Biochemist: The target is Drosophila melanogaster gonadal protein gdl: MADIPATSEGSANTSEAVVEYQQPTPEFLQRKIYFLVDQLRTYHSELPENLQTRISYDLLTELANCVLNDGIFVIVKALMELQHETERHLIKIRMQAENEYEIEVAEWRSKIKDPEELRHILGLMKIKHTKKLHESDTKIIEILDQKVNDQQSTLQKAGVPGFYVTENPKEIKIQMFLLDFILRLSRLKYEPGK

The starting antibody Fv, numbered sequentially along each chain, is: VH: EVQLVESGGGLVQPGGSLRLSCAASGFSLSSGYYWSWIRQAPGKGLEWLARIDWDDDKYYSTSLKSRLTISRDNSKNTLYLQLNSLRAEDTAVYYCARGLRYFDWLLKYYFDYWGQGTLVTVSS VL: DIQLTQSPSSLSASVGDRVTITCRASQSVSSSYLAWYQQKPGKAPKLLIYDASNRATGIPSRFSGSGSGTDFTLTISSLQPEDFATYYCQQYSSWPLTFGQGTKVEIK

Predicted starting complex, target first:
């Protein structure tokens, strides 16, 4: 804990002087680290055994130290909001394609009187629509993979332990759980003296 | 059409085995999804059975672990569940379900898309 | 394993009523990792709510979720005829994944 601000004695005696809280003391930060490590151990214990062995205790400690930096939670929350907005947009595009297909079906039903001809046309439309959705889903995955790459780079540059650019699915999975742990920590209210 | 279709159900004797399939059509399932099997006994609630992730890691219900095997064949876009040593209490509708990893990057294991189910009846 | 218990097991209500369903966990569901599903007879379940309070895409605003720790609630603010169904909660904070036993909502 290298960056303890200069509010020395008021800060050094913060255990009894919570009425006018100043800069964090080394004692406050040490208690906060213990609290964060305890939370991370709980999250870790909730994982299946094969994942528990892939996320080391040392890494959990490094994460706890990392998130004492106020900026890390801001960065992670911003990345997640951008991710969620991107996902919502992509889902709307998929839903719009389904709606357009339904509209086209209705138009053909109104135009074609012969049931056999209608069935043939709708069959061809279904094949075309299925192919279009497959192409759309492929593009969605590519967009999301680029987002994952950008997030990895951002978190790596911010110094978050366990993050680096990789396309390995097993490594990405570990990073996803680490990110989940950080987000769960970001939702906690740490109140000293509780 | 984008669909999950379960098959392989039917009448089975106690002590027997069966293999359920879940075929996806209309989209590629290679690296973007995780899949589960979930069952529902007649008139009862939902019970999670097994999950396979996009990296091929597999997870099983504790009580059923010794009797279940989940697998997939990416070339056929098909998920499988092998259930052995069948008992009367295994009578249920078996669903496959999935989540896309791009729904909430964090892999929170809720299921946003379900098949229609296949009935397995175990009776003598 | 986290056991989820829903209350009530069934209820009847009129169109327009406010309906509340609870889900109680046998131990804390960390970070409110709890989902709600709707299942109509003969149909597969459909996701309504994730992370205790977030509506899934396309879900009407009359559905809302709340709660934390061990106690969670699904609320339908103005019941509609199409809301006749069985509702399930599911936790995903702790291994293994588990579901509640369900709550059947019947419309008078």
């Amino acid at each position: 804990m290298a960056d303890i601000p200069a509010t020395s004695e008021g800060s050094a005696n913060t255990s009894e002087a919570v009425v006018e809280y100043q800069q964090p003391t080394p004692e406050f930060l040490q208690r906060k680290i213990y609290f964060l490590v305890d939370q991370l151990r709980t999250y870790h214990s909730e994982l299946p055994e094969n994942l528990q062995t892939r996320i080391s205790y040392d890494l959990l400690t490094e994460l706890a130290n990392c998130v004492l930096n106020d900026g890390i939670f801001v960065i992670v929350k911003a990345l997640m909001e951008l991710q969620h907005e991107t996902e919502r947009h992509l889902i709307k595009i998929r839903m719009q394609a389904e709606n357009e297909y339904e509209i086209e079906v209705a138009e053909w039903r109104s135009k074609i009187k012969d049931p056999e001809e209608l069935r043939h046309i709708l069959g061809l439309m279904k094949i075309k629509h299925t192919k279009k959705l497959h192409e759309s889903d492929t593009k969605i995955i590519e967009i999301l993979d680029q987002k994952v790459n950008d997030q990895q780079s951002t978190l790596q540059k911010a110094g978050v332990p366990g993050f680096y650019v990789t396309e390995n699915p097993k490594e990405i999975k570990i990073q996803m759980f680490l990110l989940d742990f950080i987000l769960r920590l970001s939702r906690l209210k740490y109140e000293p003296g509780k | 059409e984008v669909q999950l279709v379960e098959s392989g159900g039917g009448l089975v004797q106690p002590g027997g085995s069966l293999r359920l399939s879940c075929a996806a059509s209309g989209f590629s399932l290679s690296s973007g999804y995780y899949w589960s099997w979930i069952r529902q006994a007649p008139g009862k609630g939902l019970e999670w059975l097994a999950r396979i992730d996009w990296d091929d890691d597999k997870y099983y219900s504790t009580s059923l672990k010794s009797r279940l095997t989940i697998s997939r064949d990416n070339s056929k876009n098909t998920l499988y569940l092998q259930l052995n040593s069948l008992r009367a209490e295994d009578t249920a509708v078996y669903y496959c379900a999935r989540g896309l990893r791009y729904f909430d990057w964090l892999l929170k294991y809720y299921f946003d898309y379900w098949g229609q189910g296949t009935l397995v009846t175990v009776s003598s | 394993d986290i056991q989820l218990t829903q209350s009530p097991s069934s209820l009847s209500a009129s169109v327009g009523d406010r309906v509340t369903i609870t889900c109680r966990a046998s131990q804390s569901v960390s970070s409110s990792y709890l989902a709600w599903y709707q299942q109509k007879p003969g149909k597969a379940p459909k996701l309504l709510i994730y992370d205790a309070s977030n509506r899934a895409t396309g879900i009407p605003s009359r559905f809302s979720g709340s709660g934390s720790g061990t106690d969670f609630t699904l609320t339908i603010s103005s019941l509609q005829p199409e809301d006749f169904a069985t509702y399930y909660c599911q936790q995903y904070s702790s291994w293994p994944l588990t579901f509640g036993q369900g709550t059947k909502v019947e419309i008078k």

Every structure and outcome we discuss is predicted, and none rests on a binding measurement.

Should alanine in place of heavy Leu106 be considered a gain-of-binding variant?

Structural biologist: Yes, it is predicted to gain a great deal, and becomes the incumbent. In this CDR-H3 position, leucine rests against target Met80, whereas alanine meets target Asp180. The antibody shifts, bringing heavy Arg101 onto target Leu144, and heavy Tyr102 and Phe103 onto target Val148. Shedding bulk probably lets the loop settle against that hydrophobic surface.

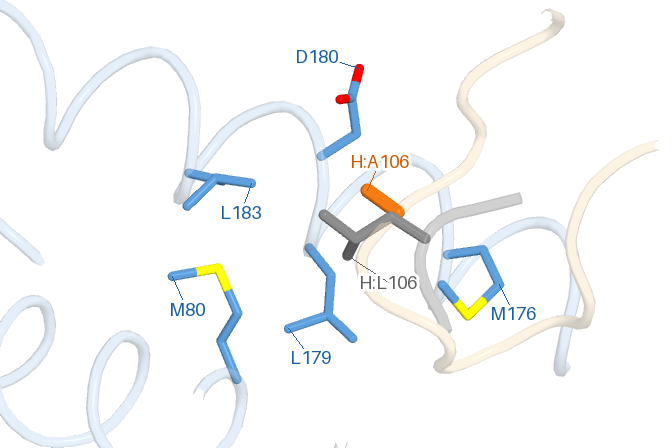
Alanine (orange) in place of heavy Leu106 (gray), with target residues including Met80 and Asp180 in blue. Each close-up shows one of several predicted models, with close polar atoms joined by dashes; a bond that most other predictions lack is treated as absent in the text.

Biochemist: How does methionine in place of heavy Asp104 affect binding strength?

Structural biologist: Predicted strength falls sharply. This CDR-H3 aspartate sits near the like charge of target Glu87, while methionine reaches target Val148, Gln151 and Leu179. That looks attractive, but heavy Trp54 and Asp55 lose hydrogen bonds to target Pro169 and Lys170, which may outweigh the new packing here.

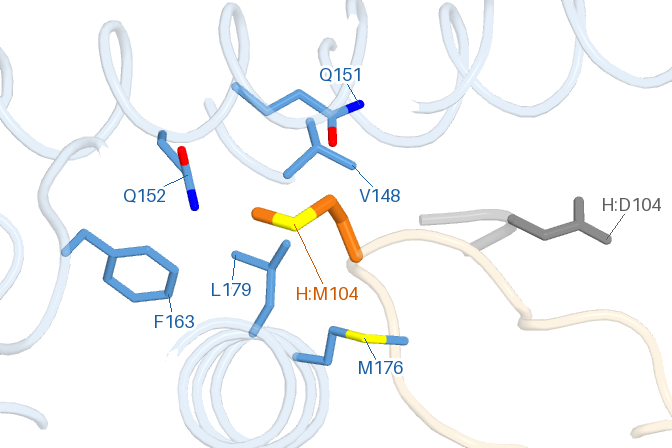
Methionine in place of heavy Asp104 near target Val148, Gln151 and Leu179, with the old binder overlaid on the new pose.

Biochemist: What does that methionine do to the interaction alongside arginine in place of heavy Ser31?

Structural biologist: Nothing notable; the modelled interaction holds, and the incumbent stays. In CDR-H1, serine only grazes target Ile141, but arginine forms a salt bridge with target Asp145. Methionine again lies against target Val148 and Leu179, and the pose moves. The salt bridge may offset methionine's cost.

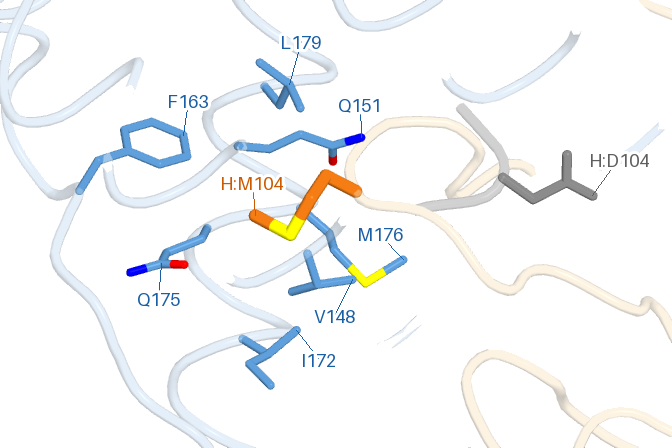
Methionine in place of heavy Asp104 near target Val148, Phe163 and Leu179, with the old binder overlaid on the new pose.

Biochemist: Does isoleucine in place of heavy Asp55 gain binding?

Structural biologist: No, it is predicted to lose binding. Isoleucine keeps this CDR-H2 position against target Pro169, Lys170 and Lys173, but gives up salt bridges to both lysines and a backbone hydrogen bond. Packing apparently cannot replace the charge.

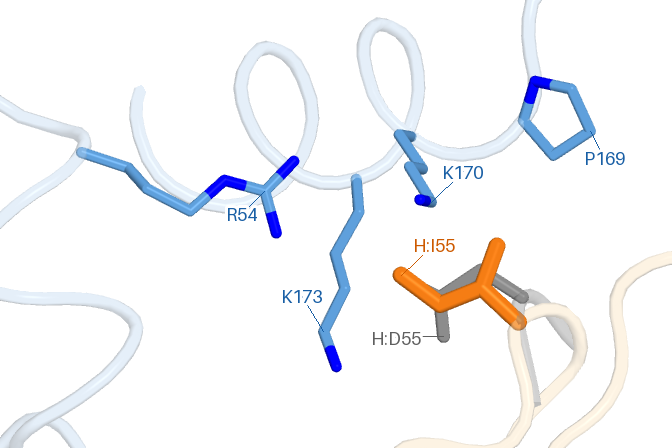
Isoleucine in place of heavy Asp55, beside target Pro169, Lys170 and Lys173.

Biochemist: What is the impact of glycine in place of heavy Ala106?

Structural biologist: Computed binding strength is essentially unaffected, so alanine stays. Glycine only brushes target Asp180 and Leu183, suggesting that alanine's value lies in being small more than in its contact with that aspartate.

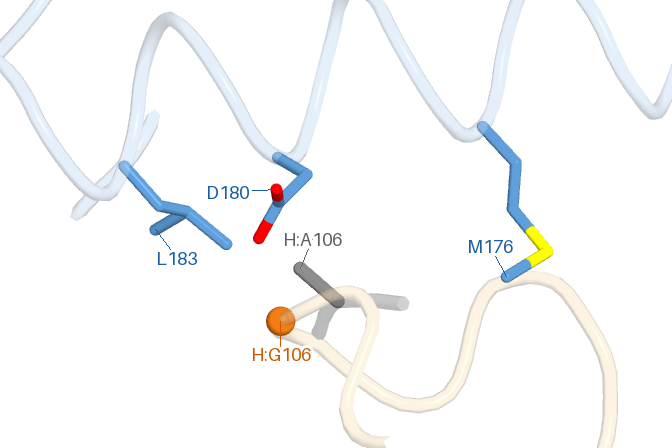
Glycine in place of heavy Ala106, near target Met176, Asp180 and Leu183.

Biochemist: What happens to the interaction with tryptophan in place of heavy Phe103 and serine in place of heavy Leu107?

Structural biologist: It is expected to hold, and neither CDR-H3 mutation is adopted. Tryptophan keeps target Val148, Ile172 and Met176 and adds Gln83, but loses Gln151, Gln152 and Leu179. Serine trades leucine's contact with target Met176 for a hydrogen bond to Asp180. Gains and losses may cancel.

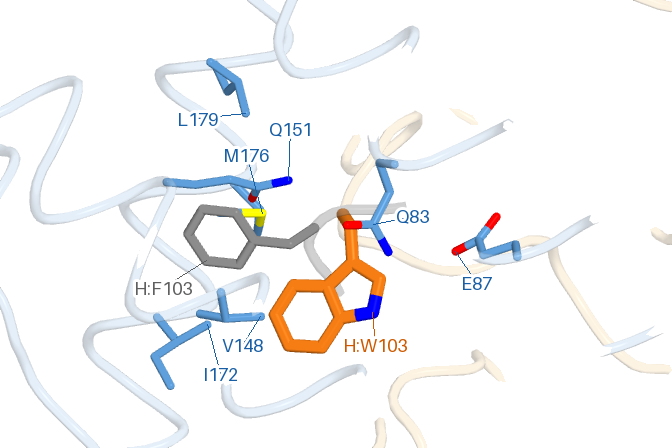
Tryptophan in place of heavy Phe103, among target Gln83, Val148, Ile172 and Met176.

Biochemist: Is there a gain from tyrosine in place of heavy Ser31, tryptophan in place of heavy Phe103 and glycine in place of heavy Ala106?

Structural biologist: Yes, a slight predicted gain, making this the incumbent. Tyrosine lies against target Asp137 and Ile141. Tryptophan retains phenylalanine's packing partners and adds target Phe163 and Gln175, plausibly filling this largely hydrophobic patch better. Glycine hardly reaches target Asp180. No single mutation can take the credit.

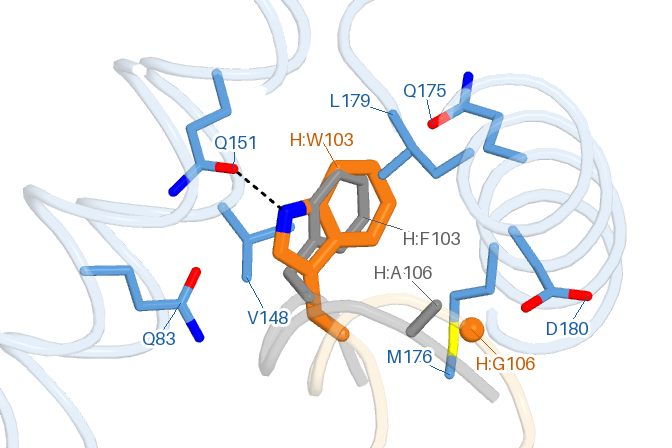
Tryptophan in place of heavy Phe103 and glycine in place of heavy Ala106, with target Val148, Gln151, Gln175 and Asp180.

Biochemist: How does binding strength respond to phenylalanine in place of heavy Leu29 and tyrosine in place of heavy Leu107?

Structural biologist: It is predicted to stay level, so the incumbent remains. Heavy Leu29, in CDR-H1, has no stable partner; phenylalanine reaches target Asp137 and Ile141, although heavy Tyr31 loses the former. The new tyrosine keeps target Met176 and Phe177 and adds Lys173, which heavy Trp54 loses. Contacts seem mostly to change hands.

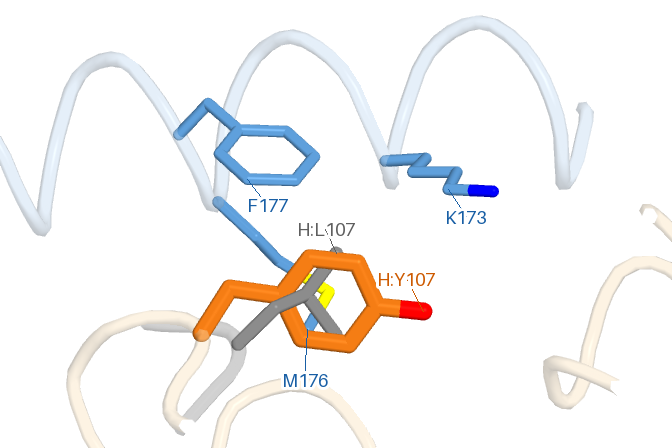
Tyrosine in place of heavy Leu107, beside target Lys173, Met176 and Phe177.

Biochemist: What do lysine in place of heavy Gly106 and glutamate in place of light Tyr33 do to the interaction?

Structural biologist: They loosen it greatly in the prediction. Lysine presses against target Met176, Phe177 and Asp180, and the antibody shifts. The CDR-L1 tyrosine hydrogen-bonds to target Asp180 and leans on Arg184, while glutamate finds no lasting contact. Renewed bulk, the missing tyrosine or both could be responsible.

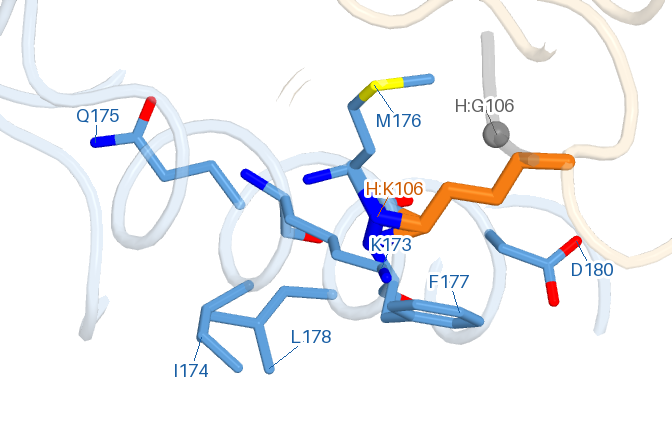
Lysine in place of heavy Gly106, near target Lys173, Met176, Phe177 and Asp180.

Biochemist: Is binding gained with phenylalanine in place of heavy Leu29, methionine in place of heavy Asp104 and tyrosine in place of heavy Leu107?

Structural biologist: No, the predicted effect is neutral, and none is kept. Phenylalanine finds no steady partner, and tyrosine keeps leucine's. Methionine gains packing that includes target Leu79, Met80 and Leu179, but heavy Trp54 loses target Lys173 and Met176. Each variant with this methionine sacrifices some CDR-H2 contact.

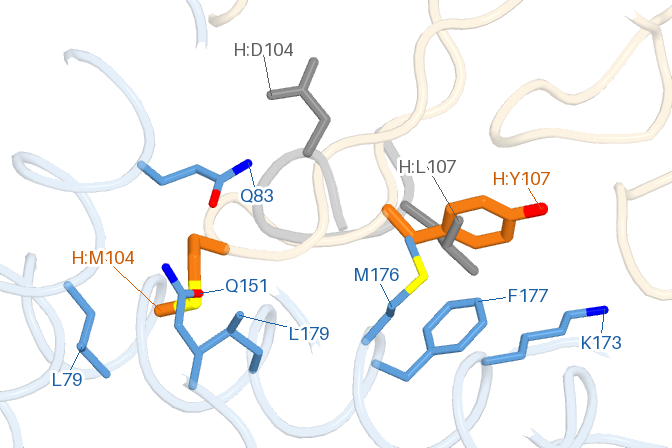
Methionine in place of heavy Asp104 and tyrosine in place of heavy Leu107 near target Leu79, Met176 and Phe177, with the old binder overlaid on the new pose.

Biochemist: What is the impact of phenylalanine in place of heavy Leu29 alone?

Structural biologist: Modelled binding strength is about the same, leaving the incumbent in place. Neither side chain touches the target consistently, though neighboring heavy Tyr31 trades packing against target Asp137 for hydrogen bonds to Asp145 and the Ile141 backbone.

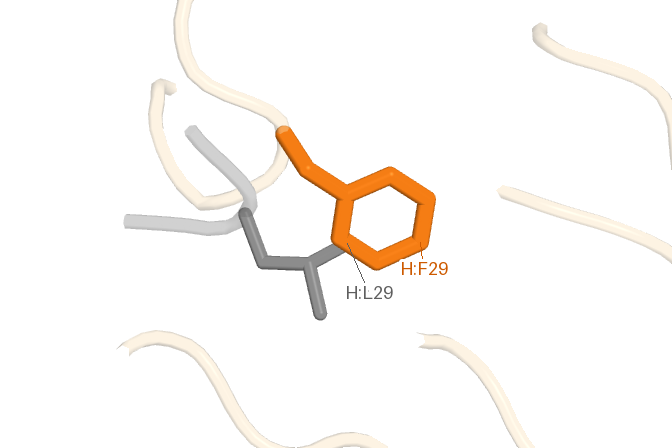
Phenylalanine in place of heavy Leu29, with no target residue close enough to draw.

Biochemist: What does that phenylalanine do to the interaction together with glutamate in place of heavy Trp105?

Structural biologist: The pair is predicted to tighten it slightly, and both join the incumbent. Phenylalanine takes over target Asp137 and Ile141 from heavy Tyr31. In CDR-H3, tryptophan covers a patch including target Val76, Leu79 and Met80, whereas glutamate merely skims target His84. Since phenylalanine alone is neutral, glutamate seems to help in this pairing, but the contacts don't explain why.

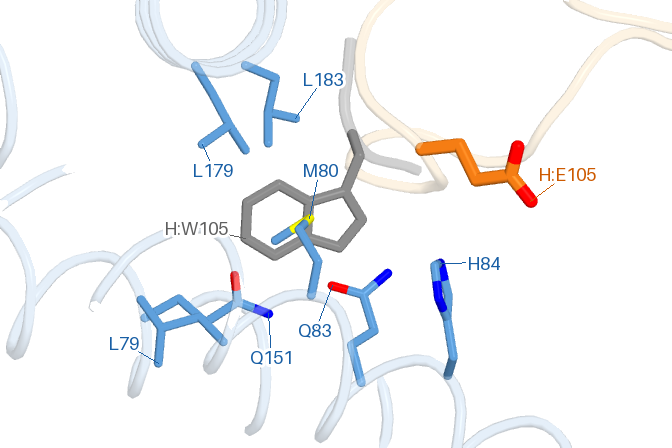
Glutamate in place of heavy Trp105, with target Leu79, Met80, Gln83 and His84.

Biochemist: Should isoleucine in place of heavy Tyr102 with asparagine in place of light Trp95 count as a gain?

Structural biologist: No, computed binding weakens. Tyrosine hydrogen-bonds to target Asp145 and nestles against Val148, Ile172 and Met176. The CDR-L3 tryptophan rests on target Pro48 and shares a backbone hydrogen bond with Glu46. Both smaller replacements make only glancing contact, so either lost ring could matter.

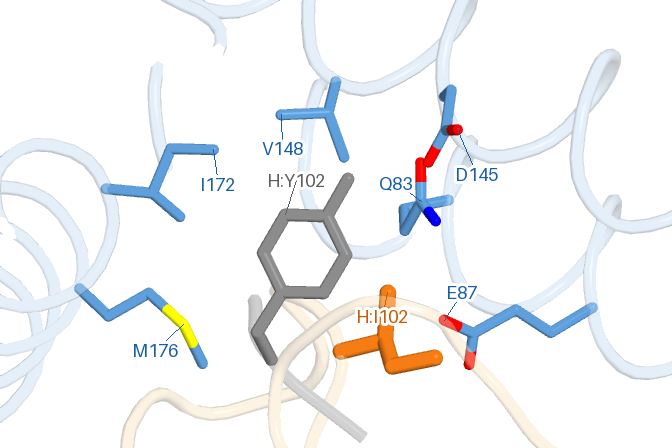
Isoleucine in place of heavy Tyr102, with target Asp145, Val148, Ile172 and Met176.

Biochemist: How do phenylalanine in place of heavy Asp55 and leucine in place of heavy Asp57 affect binding strength?

Structural biologist: Predicted strength drops steeply. Both CDR-H2 aspartates form salt bridges with target Lys170 and Lys173, which hydrophobic side chains cannot do. That is the likely cause, but this variant cannot be placed reliably, so its contacts are unknown.

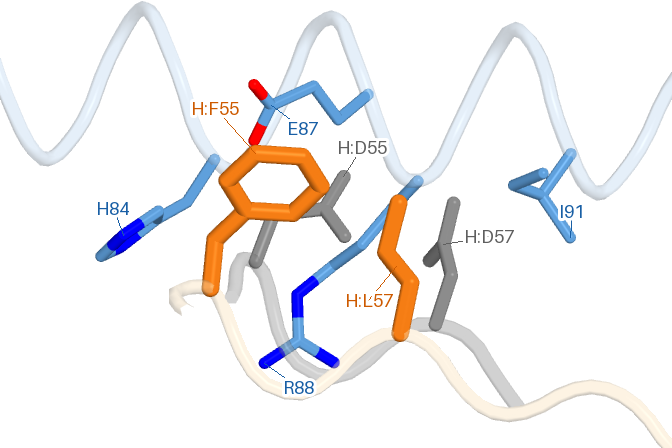
Phenylalanine in place of heavy Asp55 and leucine in place of heavy Asp57, with target His84, Glu87, Arg88 and Ile91 and the old binder overlaid on the new pose.

Biochemist: Which design is best overall?

Structural biologist: The incumbent carrying heavy Phe29, Tyr31, Trp103, Glu105 and Gly106. It is predicted to bind far better than the start, with a confidently modelled interface.

Its sequence is: VH: EVQLVESGGGLVQPGGSLRLSCAASGFSFSYGYYWSWIRQAPGKGLEWLARIDWDDDKYYSTSLKSRLTISRDNSKNTLYLQLNSLRAEDTAVYYCARGLRYWDEGLKYYFDYWGQGTLVTVSS VL: DIQLTQSPSSLSASVGDRVTITCRASQSVSSSYLAWYQQKPGKAPKLLIYDASNRATGIPSRFSGSGSGTDFTLTISSLQPEDFATYYCQQYSSWPLTFGQGTKVEIK

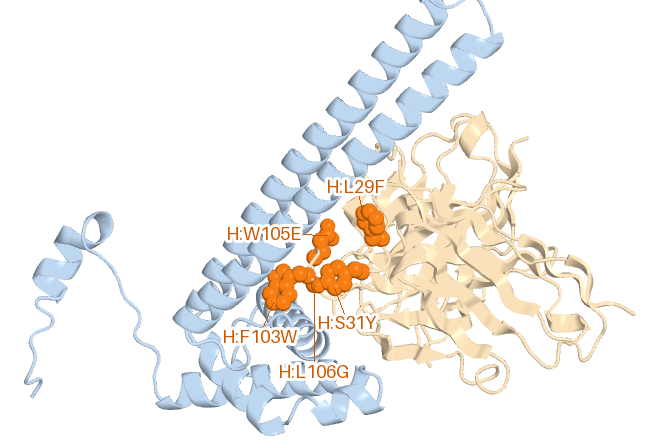
The final complex, with the target pale blue, the binder pale orange and side chains that differ from the start as orange spheres.

Biochemist: So what does this target want from a binder?

Structural biologist: The predictions favor aspartates at heavy 53, 55 and 57 facing target Lys173, the latter two also pairing with Lys170, and heavy Trp54 packed alongside. They favor aromatics at heavy 102 and 103 against target Val148, Ile172 and Met176, with heavy Arg101 bridging to target Asp145. Light Tyr33 meets target Asp180 and Arg184, and light Trp95 covers target Pro48, though neither contribution is isolated.

The clearest gain comes from a small residue at heavy 106. Heavy 29, 31 and 107 appear tolerant, and heavy 105 need not be aromatic. The predictions argue against making the CDR-H2 acids hydrophobic, removing the heavy Tyr102 and light Trp95 rings together, or adding packing at heavy 104 at the expense of CDR-H2.